# Covering a Strand and Two Helices on Copia Protein

## The surface and the starting binder

The surface to cover is a mostly greasy patch on Copia protein from the spider Araneus ventricosus. One strand runs through its middle, a helix lies on either side, and loops close the edges. Tryptophan, phenylalanine and leucine supply much of the nonpolar area, while lysines and an aspartate add charge.

In this document, structures and binding effects alike are computed inferences, not laboratory observations.

Target sequence: MKINYKKCNLYDSDLSLYVDADWGSNSNDRKSVSGYLIMFCNNPILWCVNKQKCIALSSTEAEIIALSKGVQDLLWIKGIASEIVCVKNLIVYEDNQSCIKCIANENNLGRMKHIDIKLKFIRDIVSRNKIKIEYISTGNQIADMLTKALPKTKFCELLKLCNFKI

Starting binder sequence: MKKTPEELILEQAEEHAQKQKDDDDDDDDDTYTVLQLLIEGELHIFILKGMSEEERKELEREYGVPAIEVKVKN

Co-folded model of the target and the binder:
């Protein structure tokens, strides 16, 4: 098997999750669009775009919904990757500082039980797996292209991120 | 007979996608989940969720890469 993961150390590389949600962006039904991207060695391994069924009441709630789905896939990918390489760290990159504070148990959520359940799930996963939560600026949030672009455009952008040469 | 790496990944992807469908009822028509891996120097794309047949065919035609749909039981 030949993996073309240039610019990385396979024995000392992080598995990372980038999460973004575009709160209330659908003008027809006010539903949020979430997107997340899992990276290993600067290569996209998995990406997801999802139109959230529930209506989030804030950008922070939209991010929590997106993150709850993203961490599940992060752990699944970690399971697959750990059969082949040693994953050094699990990292979540987030540009919503209120979401980061909620995960760190510094902020309370409102009275929406389904969001509270997701936040408690995220906190449990983060604690048990020692996931690092890192702030990034919105300009560096590469998952943003998933919430703003059509699926065809997203595929092209992800291929470019792989440093793939045809 | 031993399974190829591609067959093993597909089986794990089917199990994972099925588990998410069984555990979470948040799906709608606009959800896309895609796994992409270089296996033996060739790009493999697995559609865990979403993409119409038309969208999938367009991607295959434009980029020359098979896009394999992961099956999930109803």
């Amino acid at each position: 098997m030949k993996i073309n993961y240039k610019k990385c150390n396979l024995y000392d590389s992080d598995l990372s999750l980038y999460v973004d949600a575009d709160w209330g962006s659908n003008s027809n039904d006010r539903k949020s669009v979430s997107g997340y991207l899992i990276m290993f060695c600067n290569n996209p391994i998995l990406w997801c775009v999802n139109k959230q069924k529930c209506i989030a009441l804030s950008s922070t709630e939209a991010e929590i919904i997106a993150l709850s789905k993203g961490v599940q896939d992060l752990l699944w990918i970690k399971g697959i990757a750990s059969e082949i390489v040693c994953v050094k760290n699990l990292i979540v990159y987030e540009d919503n500082q209120s979401c980061i504070k909620c995960i760190a148990n510094e902020n309370n959520l409102g009275r929406m039980k389904h969001i509270d359940i997701k936040l408690k799930f995220i906190r449990d996963i983060v604690s048990r797996n020692k996931i690092k939560i890192e702030y990034i600026s919105t300009g560096n949030q590469i998952a943003d292209m998933l919430t703003k672009a059509l699926p065809k455009t997203k595929f092209c952008e992800l291929l470019k991120l792989c440093n793939f040469k045809i | 007979m031993k399974k190829t790496p591609e067959e093993l990944i597909l089986e794990q992807a089917e199990e994972h996608a099925q588990k998410q469908k069984d555990d979470d009822d948040d799906d709608d028509d606009d959800t896309y989940t895609v796994l992409q891996l270089l296996i033996e120097g060739e790009l493999h794309i697995f559609i865990l969720k979403g993409m119409s047949e038309e969208e999938r065919k367009e991607l295959e035609r434009e980029y020359g890469v098979p896009a394999i749909e992961v099956k999930v039981k109803n």

The 74-residue starting binder meets this patch with three elements. Its first strand (T31 to L38) pairs with the target strand through backbone hydrogen bonds to I45, W47 and V49. Its helix 1 lies by target residues W76 and D73, where H16 and Q20 both hydrogen-bond to D73. Its helix 2 lies by target residues K152, F155, C156 and L159, with E58 and E62 forming salt bridges to K152.

Each round below changes the best design so far. Try to guess each answer before reading the result.

## Round 1: Q36->L, L38->I, E62->Q, Y63->F

What happens when two positions on strand 1 (36 and 38) and two on helix 2 (62 and 63) change together?

Result: The set is favored by the calculation and becomes the best design so far. Q36 hydrogen-bonds to W47 and touches P44; L36 gives up that side-chain bond but lies against P44, I45 and W47, with the backbone bond to I45 intact. I38 swaps L38's contact with N4 for Y5 and F164. Q62 replaces a salt bridge to K152 with a hydrogen bond to its backbone, and F63 reaches W47, L158 and L159. More nonpolar cover may help, but the four mutations cannot be credited separately.

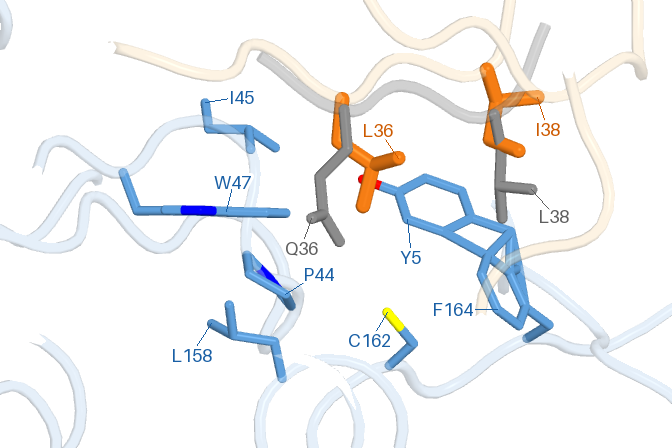
Close-up of Q36->L and L38->I, with the old side chains gray, the new ones orange and target residues including I45, W47 and F164 blue. Only one of the repeated predictions is pictured each time, with dashes for its possible hydrogen bonds; the text follows the consensus of the predictions, so the two can differ.

## Round 2: L36->P

Can the middle of strand 1 take a proline at position 36?

Result: Predicted affinity is far lower, and L36 stays. Before the mutation, L36 covers P44, I45 and W47 while its backbone bonds to I45. With P36 the model finds no trustworthy placement for the binder, so there are no new contacts to compare. Proline generally disrupts strand pairing, which is a likely reason.

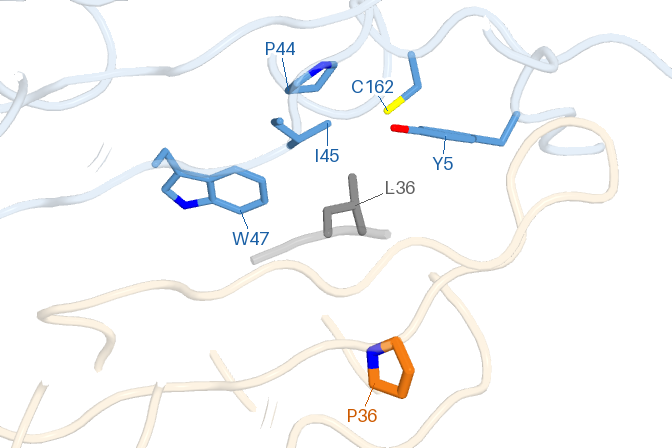
Close-up of L36->P, the variant laid onto the earlier design's pose, near target residues P44, I45 and W47.

## Round 3: Q20->M

Q20 sits on helix 1, facing the target's D73. What does methionine do there?

Result: The mutation outperforms in silico and is carried forward. Q20's hydrogen bond to D73 disappears, and M20 rests against Q72 instead. Nearby, D24 gains a salt bridge with K69, while L36 loses P44 and F63 loses W47. As this is a single mutation, the gain belongs to it; a nonpolar side chain may simply suit this spot better than the polar one.

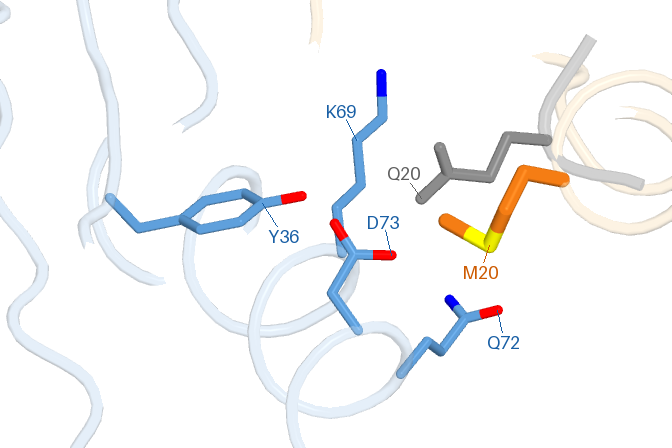
Close-up of Q20->M, with target residues K69, Q72 and D73.

## Round 4: M20->F, L59->F

Would phenylalanine serve on both helices, at position 20 on helix 1 and position 59 on helix 2?

Result: The pair is predicted to impair binding badly, and the best design so far is unchanged. M20 lies against Q72, and L59 covers W47 and F155. The doubly changed binder has no reliable modelled placement, so the contacts cannot show which phenylalanine is at fault. Bulky rings may fit poorly at one or both sites.

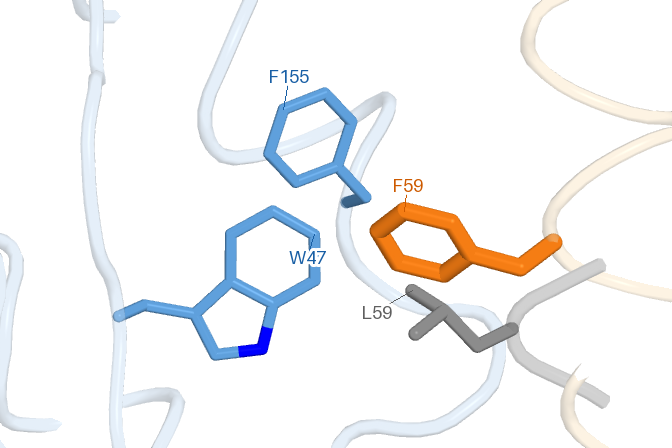
Close-up of L59->F, with target residues W47 and F155.

## Round 5: D24->F

D24 is near the end of helix 1. What if its charge gives way to an aromatic ring?

Result: By the model, this version is much less likely to bind, so D24 remains. The salt bridge from D24 to K69 is lost, though F24 lies against S68, K69 and Q72. K19 and D25 pick up polar contacts with Q72 and K53. Elsewhere, I38 loses F164, E55 loses P151 and E58 loses F155. The loss of charge pairing and of these distant contacts may outweigh what the ring gains.

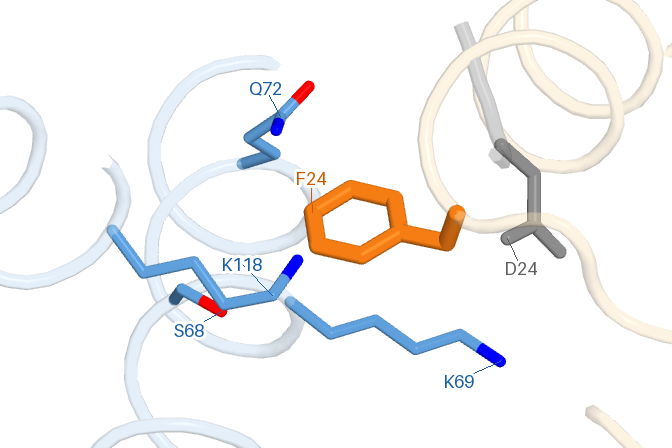
Close-up of D24->F, with target residues S68, K69, Q72 and K118.

## Round 6: E40->D

E40 is in a loop, away from steady contact with the target. Does shortening its side chain by one carbon matter?

Result: Yes, the calculation disfavors it, and E40 is kept. Neither E40 nor D40 holds a lasting contact with the target, and the charge is the same. The contacts do not explain this result.

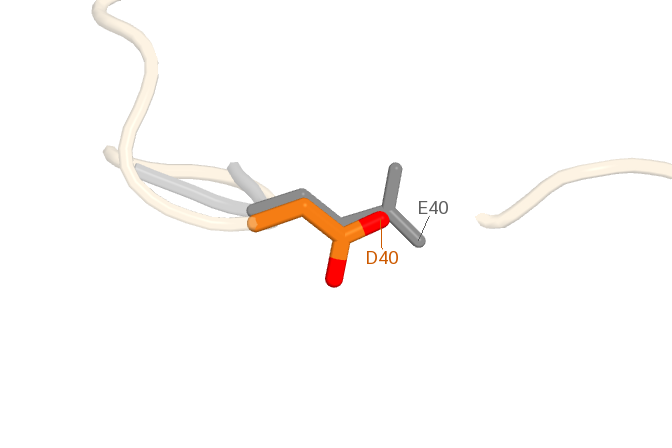
Close-up of E40->D, with no target residue close enough to be drawn.

## Round 7: E55->D, E58->R, Q62->M, F63->V

How does helix 2 fare with four mutations along its target-facing side?

Result: This set underperforms in silico, and none of it is carried forward. D55 keeps P151 and adds F155, and R58 still touches K152 and F155. M62 loses Q62's hydrogen bond to the backbone of K152 but adds L159. V63 keeps only L159 where F63 covers L158 too. One possible reason is that R58 brings positive charge to a lysine, yet the set does not isolate any one mutation.

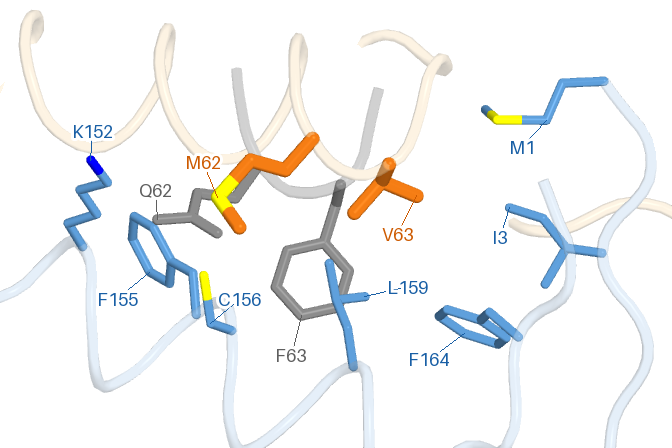
Close-up of Q62->M and F63->V, with target residues including K152, F155, C156 and L159.

## Round 8: M20->Y, E58->M

What if helix 1 takes a tyrosine at position 20 while helix 2 takes a methionine at position 58?

Result: Predicted affinity is about the same, so the best design so far stays as it is. Y20 leaves Q72 and hydrogen-bonds to D73. M58 keeps F155 but gives up K152. T31, L36 and F63 gain contacts, while D24 loses its salt bridge with K69. These gains and losses may roughly cancel.

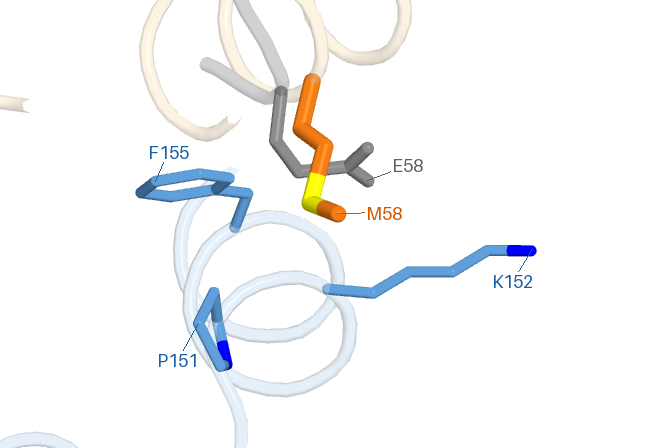
Close-up of E58->M, with target residues P151, K152 and F155.

## Round 9: H16->R, L36->Q

Can helix 1 carry an arginine at position 16 while strand 1 returns to glutamine at position 36?

Result: The model sees little difference, and neither mutation is adopted. H16 hydrogen-bonds to D73 and covers W76; R16 keeps W76, adds Q72 and forms a salt bridge with D73. Q36 retains the backbone bond to I45, and its side chain bonds to W47 and the backbone of C162 while touching F164. Against that, D24 loses K69, T33 loses C48 and L35 loses L46. New polar contacts may be offset by these losses.

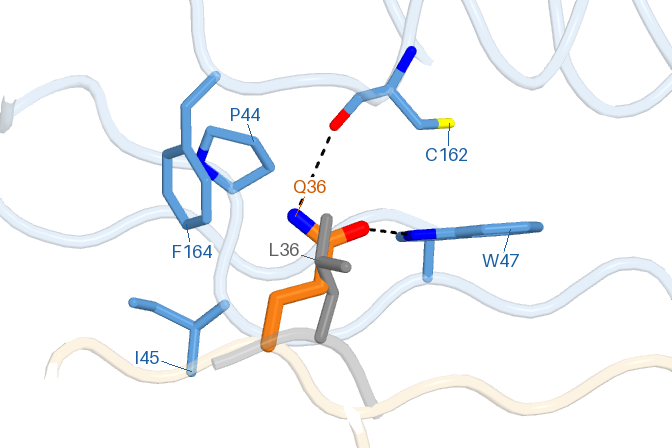
Close-up of L36->Q, with target residues P44, I45, W47, C162 and F164.

## Round 10: D24->F, T31->S

F24 on helix 1 returns, now joined by a serine at position 31, where strand 1 begins. Does the partner matter?

Result: The pair is predicted to improve binding and becomes the best design so far. F24 again trades the salt bridge with K69 for contact with K69 and Q72, and S31 keeps T31's place against N50. F24 alone fares far worse in the same background, so T31->S makes the difference when F24 is present. The contacts do not show why, and S31 without F24 is untested.

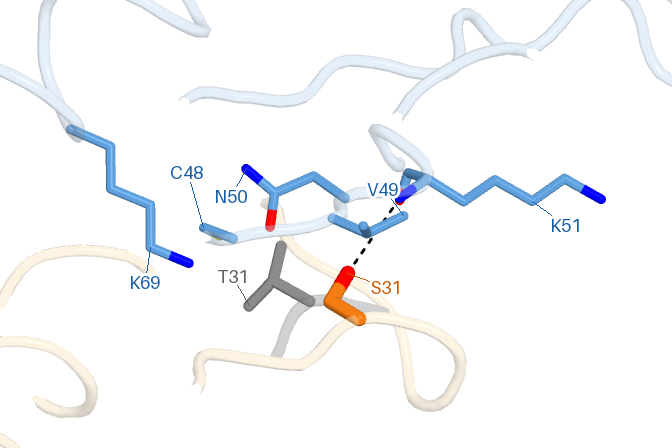
Close-up of T31->S, with target residues C48, V49, N50, K51 and K69.

## Round 11: M20->V, D26->T

What follows from a shorter, branched side chain at position 20 on helix 1 and an uncharged one at position 26 in the next loop?

Result: The calculation disfavors the pair, and M20 and D26 stay. M20 lies against K69 and Q72, whereas V20 only grazes K69 and D73. D26 brushes K53; T26 has similarly slight contact with N50 and K51. Valine's smaller size may leave less cover on helix 1, but the effect of T26 is not separated.

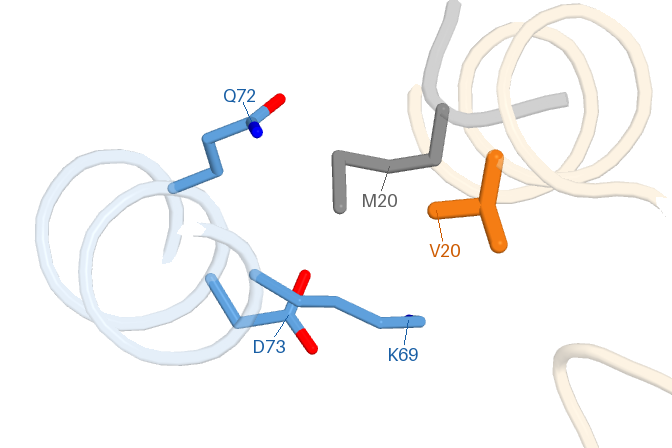
Close-up of M20->V, with target residues K69, Q72 and D73.

## Round 12: V34->S

V34 is in the middle of strand 1, beside the target's W47. Can a small polar residue replace it?

Result: Binding is predicted to be far weaker, and V34 is retained. S34 keeps both the backbone hydrogen bond with W47 and contact with its side chain, but L35 loses I45 and M51 loses F155. Serine is smaller and more polar than valine, so it probably makes a poorer partner for a tryptophan.

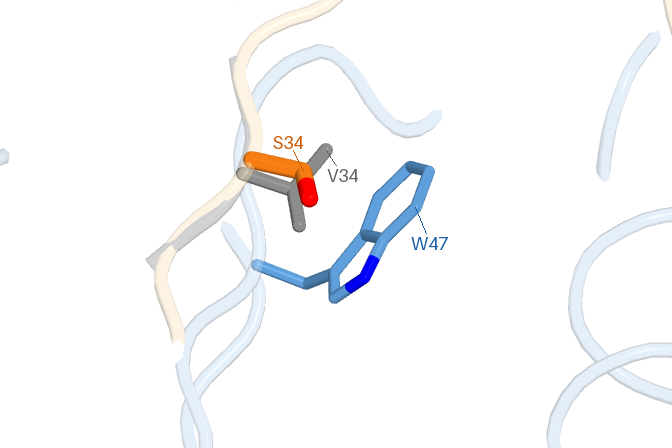
Close-up of V34->S, with target residue W47.

## Round 13: I9->M, I38->V

What do a methionine early in helix 1 and a valine at the end of strand 1 do together?

Result: This version is more likely to bind, by the model, and is the new best design so far. I9 only skims I80, while M9 covers M1, W76 and I80. V38 gives up Y5 but keeps F164, which L36 now touches as well. The added nonpolar contact around M9 is a plausible reason, though the two mutations are not tested apart.

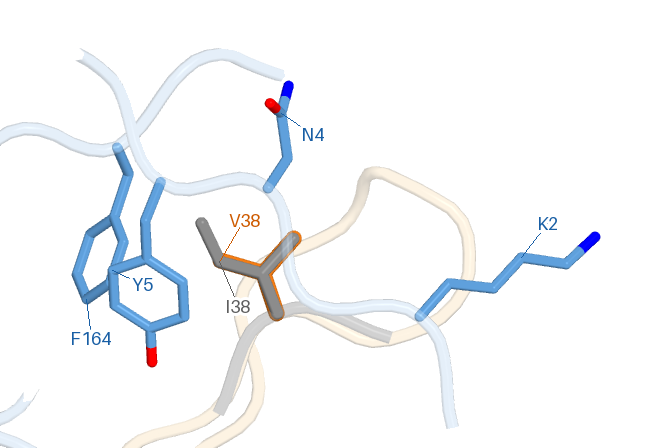
Close-up of I38->V, with target residues K2, N4, Y5 and F164.

## Round 14: E40->R, E58->G

How does the binder respond to a reversed charge in the loop at position 40 and a glycine on helix 2 at position 58?

Result: Predicted affinity is lower, and both glutamates remain. E40 has only a fleeting contact with K2, and R40 has none that lasts. E58 lies against K152 and F155; G58 touches neither. M9 also loses M1, and V38 and L43 lose F164. Glycine has no side chain to cover the target, which may contribute, but R40 could matter too.

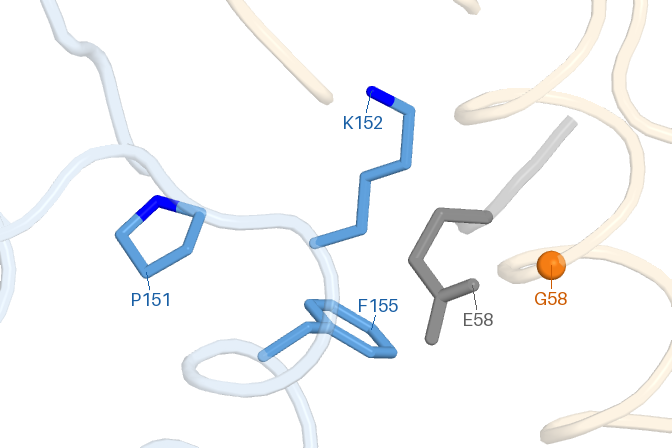
Close-up of E58->G, with target residues P151, K152 and F155.

## Round 15: K19->Y, T33->Y

Do two tyrosines, at position 19 on helix 1 and position 33 on strand 1, find useful partners?

Result: The pair does far worse in the calculation and is not kept. Y19 loses K19's hydrogen bond to Q72. Y33 still covers L46 and C48 and even gains a hydrogen bond to D73, but the whole binder shifts. F24 loses Q72, V38 loses F164 and E55 loses P151. Tyrosine's bulk may force that shift, though the guilty position is unclear.

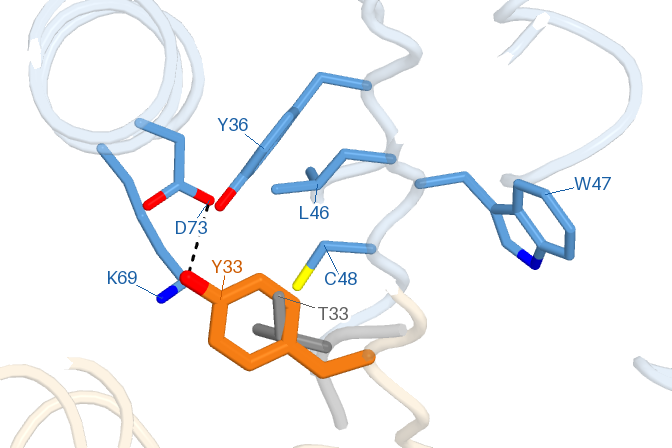
Close-up of T33->Y, with target residues including L46, W47, C48 and D73.

## Round 16: D23->S, T33->V

Would a serine at position 23 on helix 1 and a valine at position 33 on strand 1 be tolerated?

Result: The model strongly disfavors this combination, and D23 and T33 stay. D23 has only slight contact with Q72, while T33 rests against L46 and C48. The variant gets no dependable placement, so the contacts explain neither the size of the drop nor which mutation causes it.

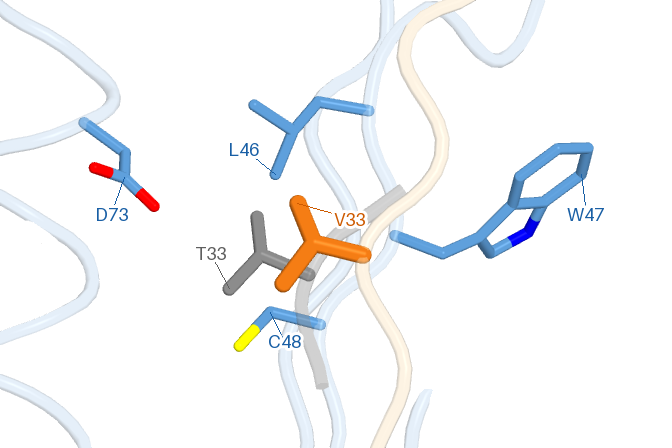
Close-up of T33->V, with target residues L46, W47, C48 and D73.

## Round 17: D26->S, L36->I

What changes when the loop loses a charge at position 26 and strand 1 swaps leucine for its isomer at position 36?

Result: This pair is predicted to bind much less well, and it is set aside. D26 has a salt bridge with K69, whereas S26 merely skims K53. I36 keeps the backbone bond to I45 and contact with W47 but loses F164. M9 also loses M1, L35 loses I45, and Q62 loses its bond to the backbone of K152. Losing the charge pair may contribute, but the two mutations are not separated.

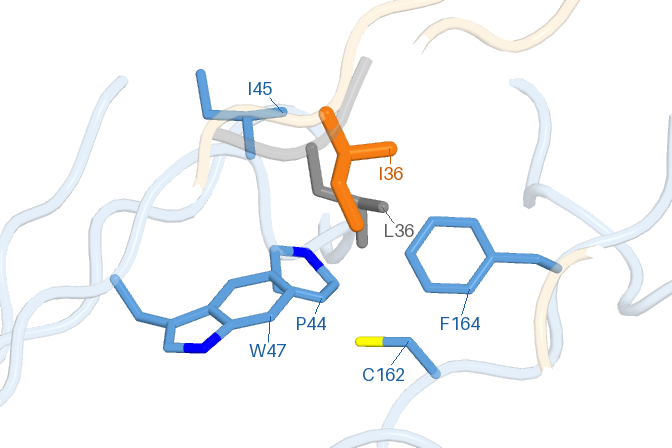
Close-up of L36->I, with target residues P44, I45, W47, C162 and F164.

## The overall best design

The best design overall is the one from round 13. It carries I9->M, Q20->M, D24->F, T31->S, Q36->L, L38->V, E62->Q and Y63->F, and its predicted affinity is far higher than the starting binder's.

Final binder sequence: MKKTPEELMLEQAEEHAQKMKDDFDDDDDDSYTVLLLVIEGELHIFILKGMSEEERKELERQFGVPAIEVKVKN

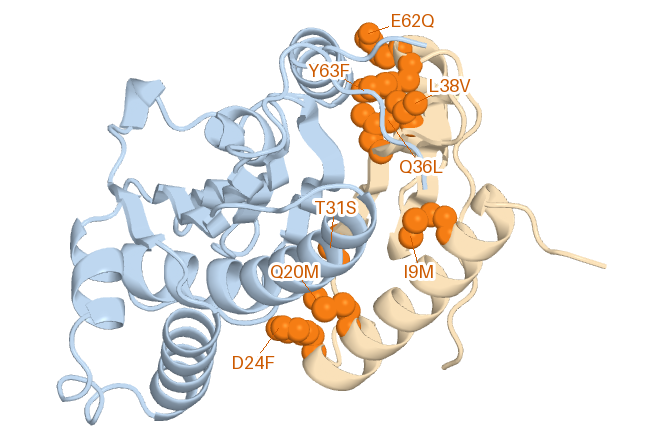
The whole final complex, with the target pale blue, the binder pale orange and the side chains that differ from the start shown as orange spheres.

## What this target wants from a binder

The predictions favor a strand that pairs with the target's I45, W47 and V49 and carries nonpolar side chains. Position 34 wants valine rather than serine, a lesson from a single mutation. At position 36, proline is clearly disfavored. Leucine is in the best design, but glutamine, tested alongside R16, comes out about level, and isoleucine fails only in company with S26. Threonine at position 33 is the safer choice, since both pairs that replace it do far worse.

On helix 1, the predictions favor nonpolar reach toward W76, I80, K69 and Q72. Methionine at position 20 beats glutamine on its own. Methionine at position 9 arrives in a favored pair. Phenylalanine at position 24 is favored only with serine at position 31, a reminder to test mutations in combination. H16 serves well beside D73, and arginine may do so too.

On helix 2, leucine at position 59 and phenylalanine at position 63 cover the greasy area around W47, F155, L158 and L159. Glutamine at position 62 adds a bond to the backbone of K152. Glutamate at position 58 suits the neighboring lysine, though methionine may be tolerated. These preferences rest on grouped mutations, so they are tentative.

What to avoid, by these predictions, is proline in the pairing strand, a small polar residue over W47, and probably extra positive charge near K152. Removing the negative charge at position 26 also looks risky, though it is never tested alone. E40 is best left in place: even aspartate is disfavored there, for reasons the contacts do not reveal.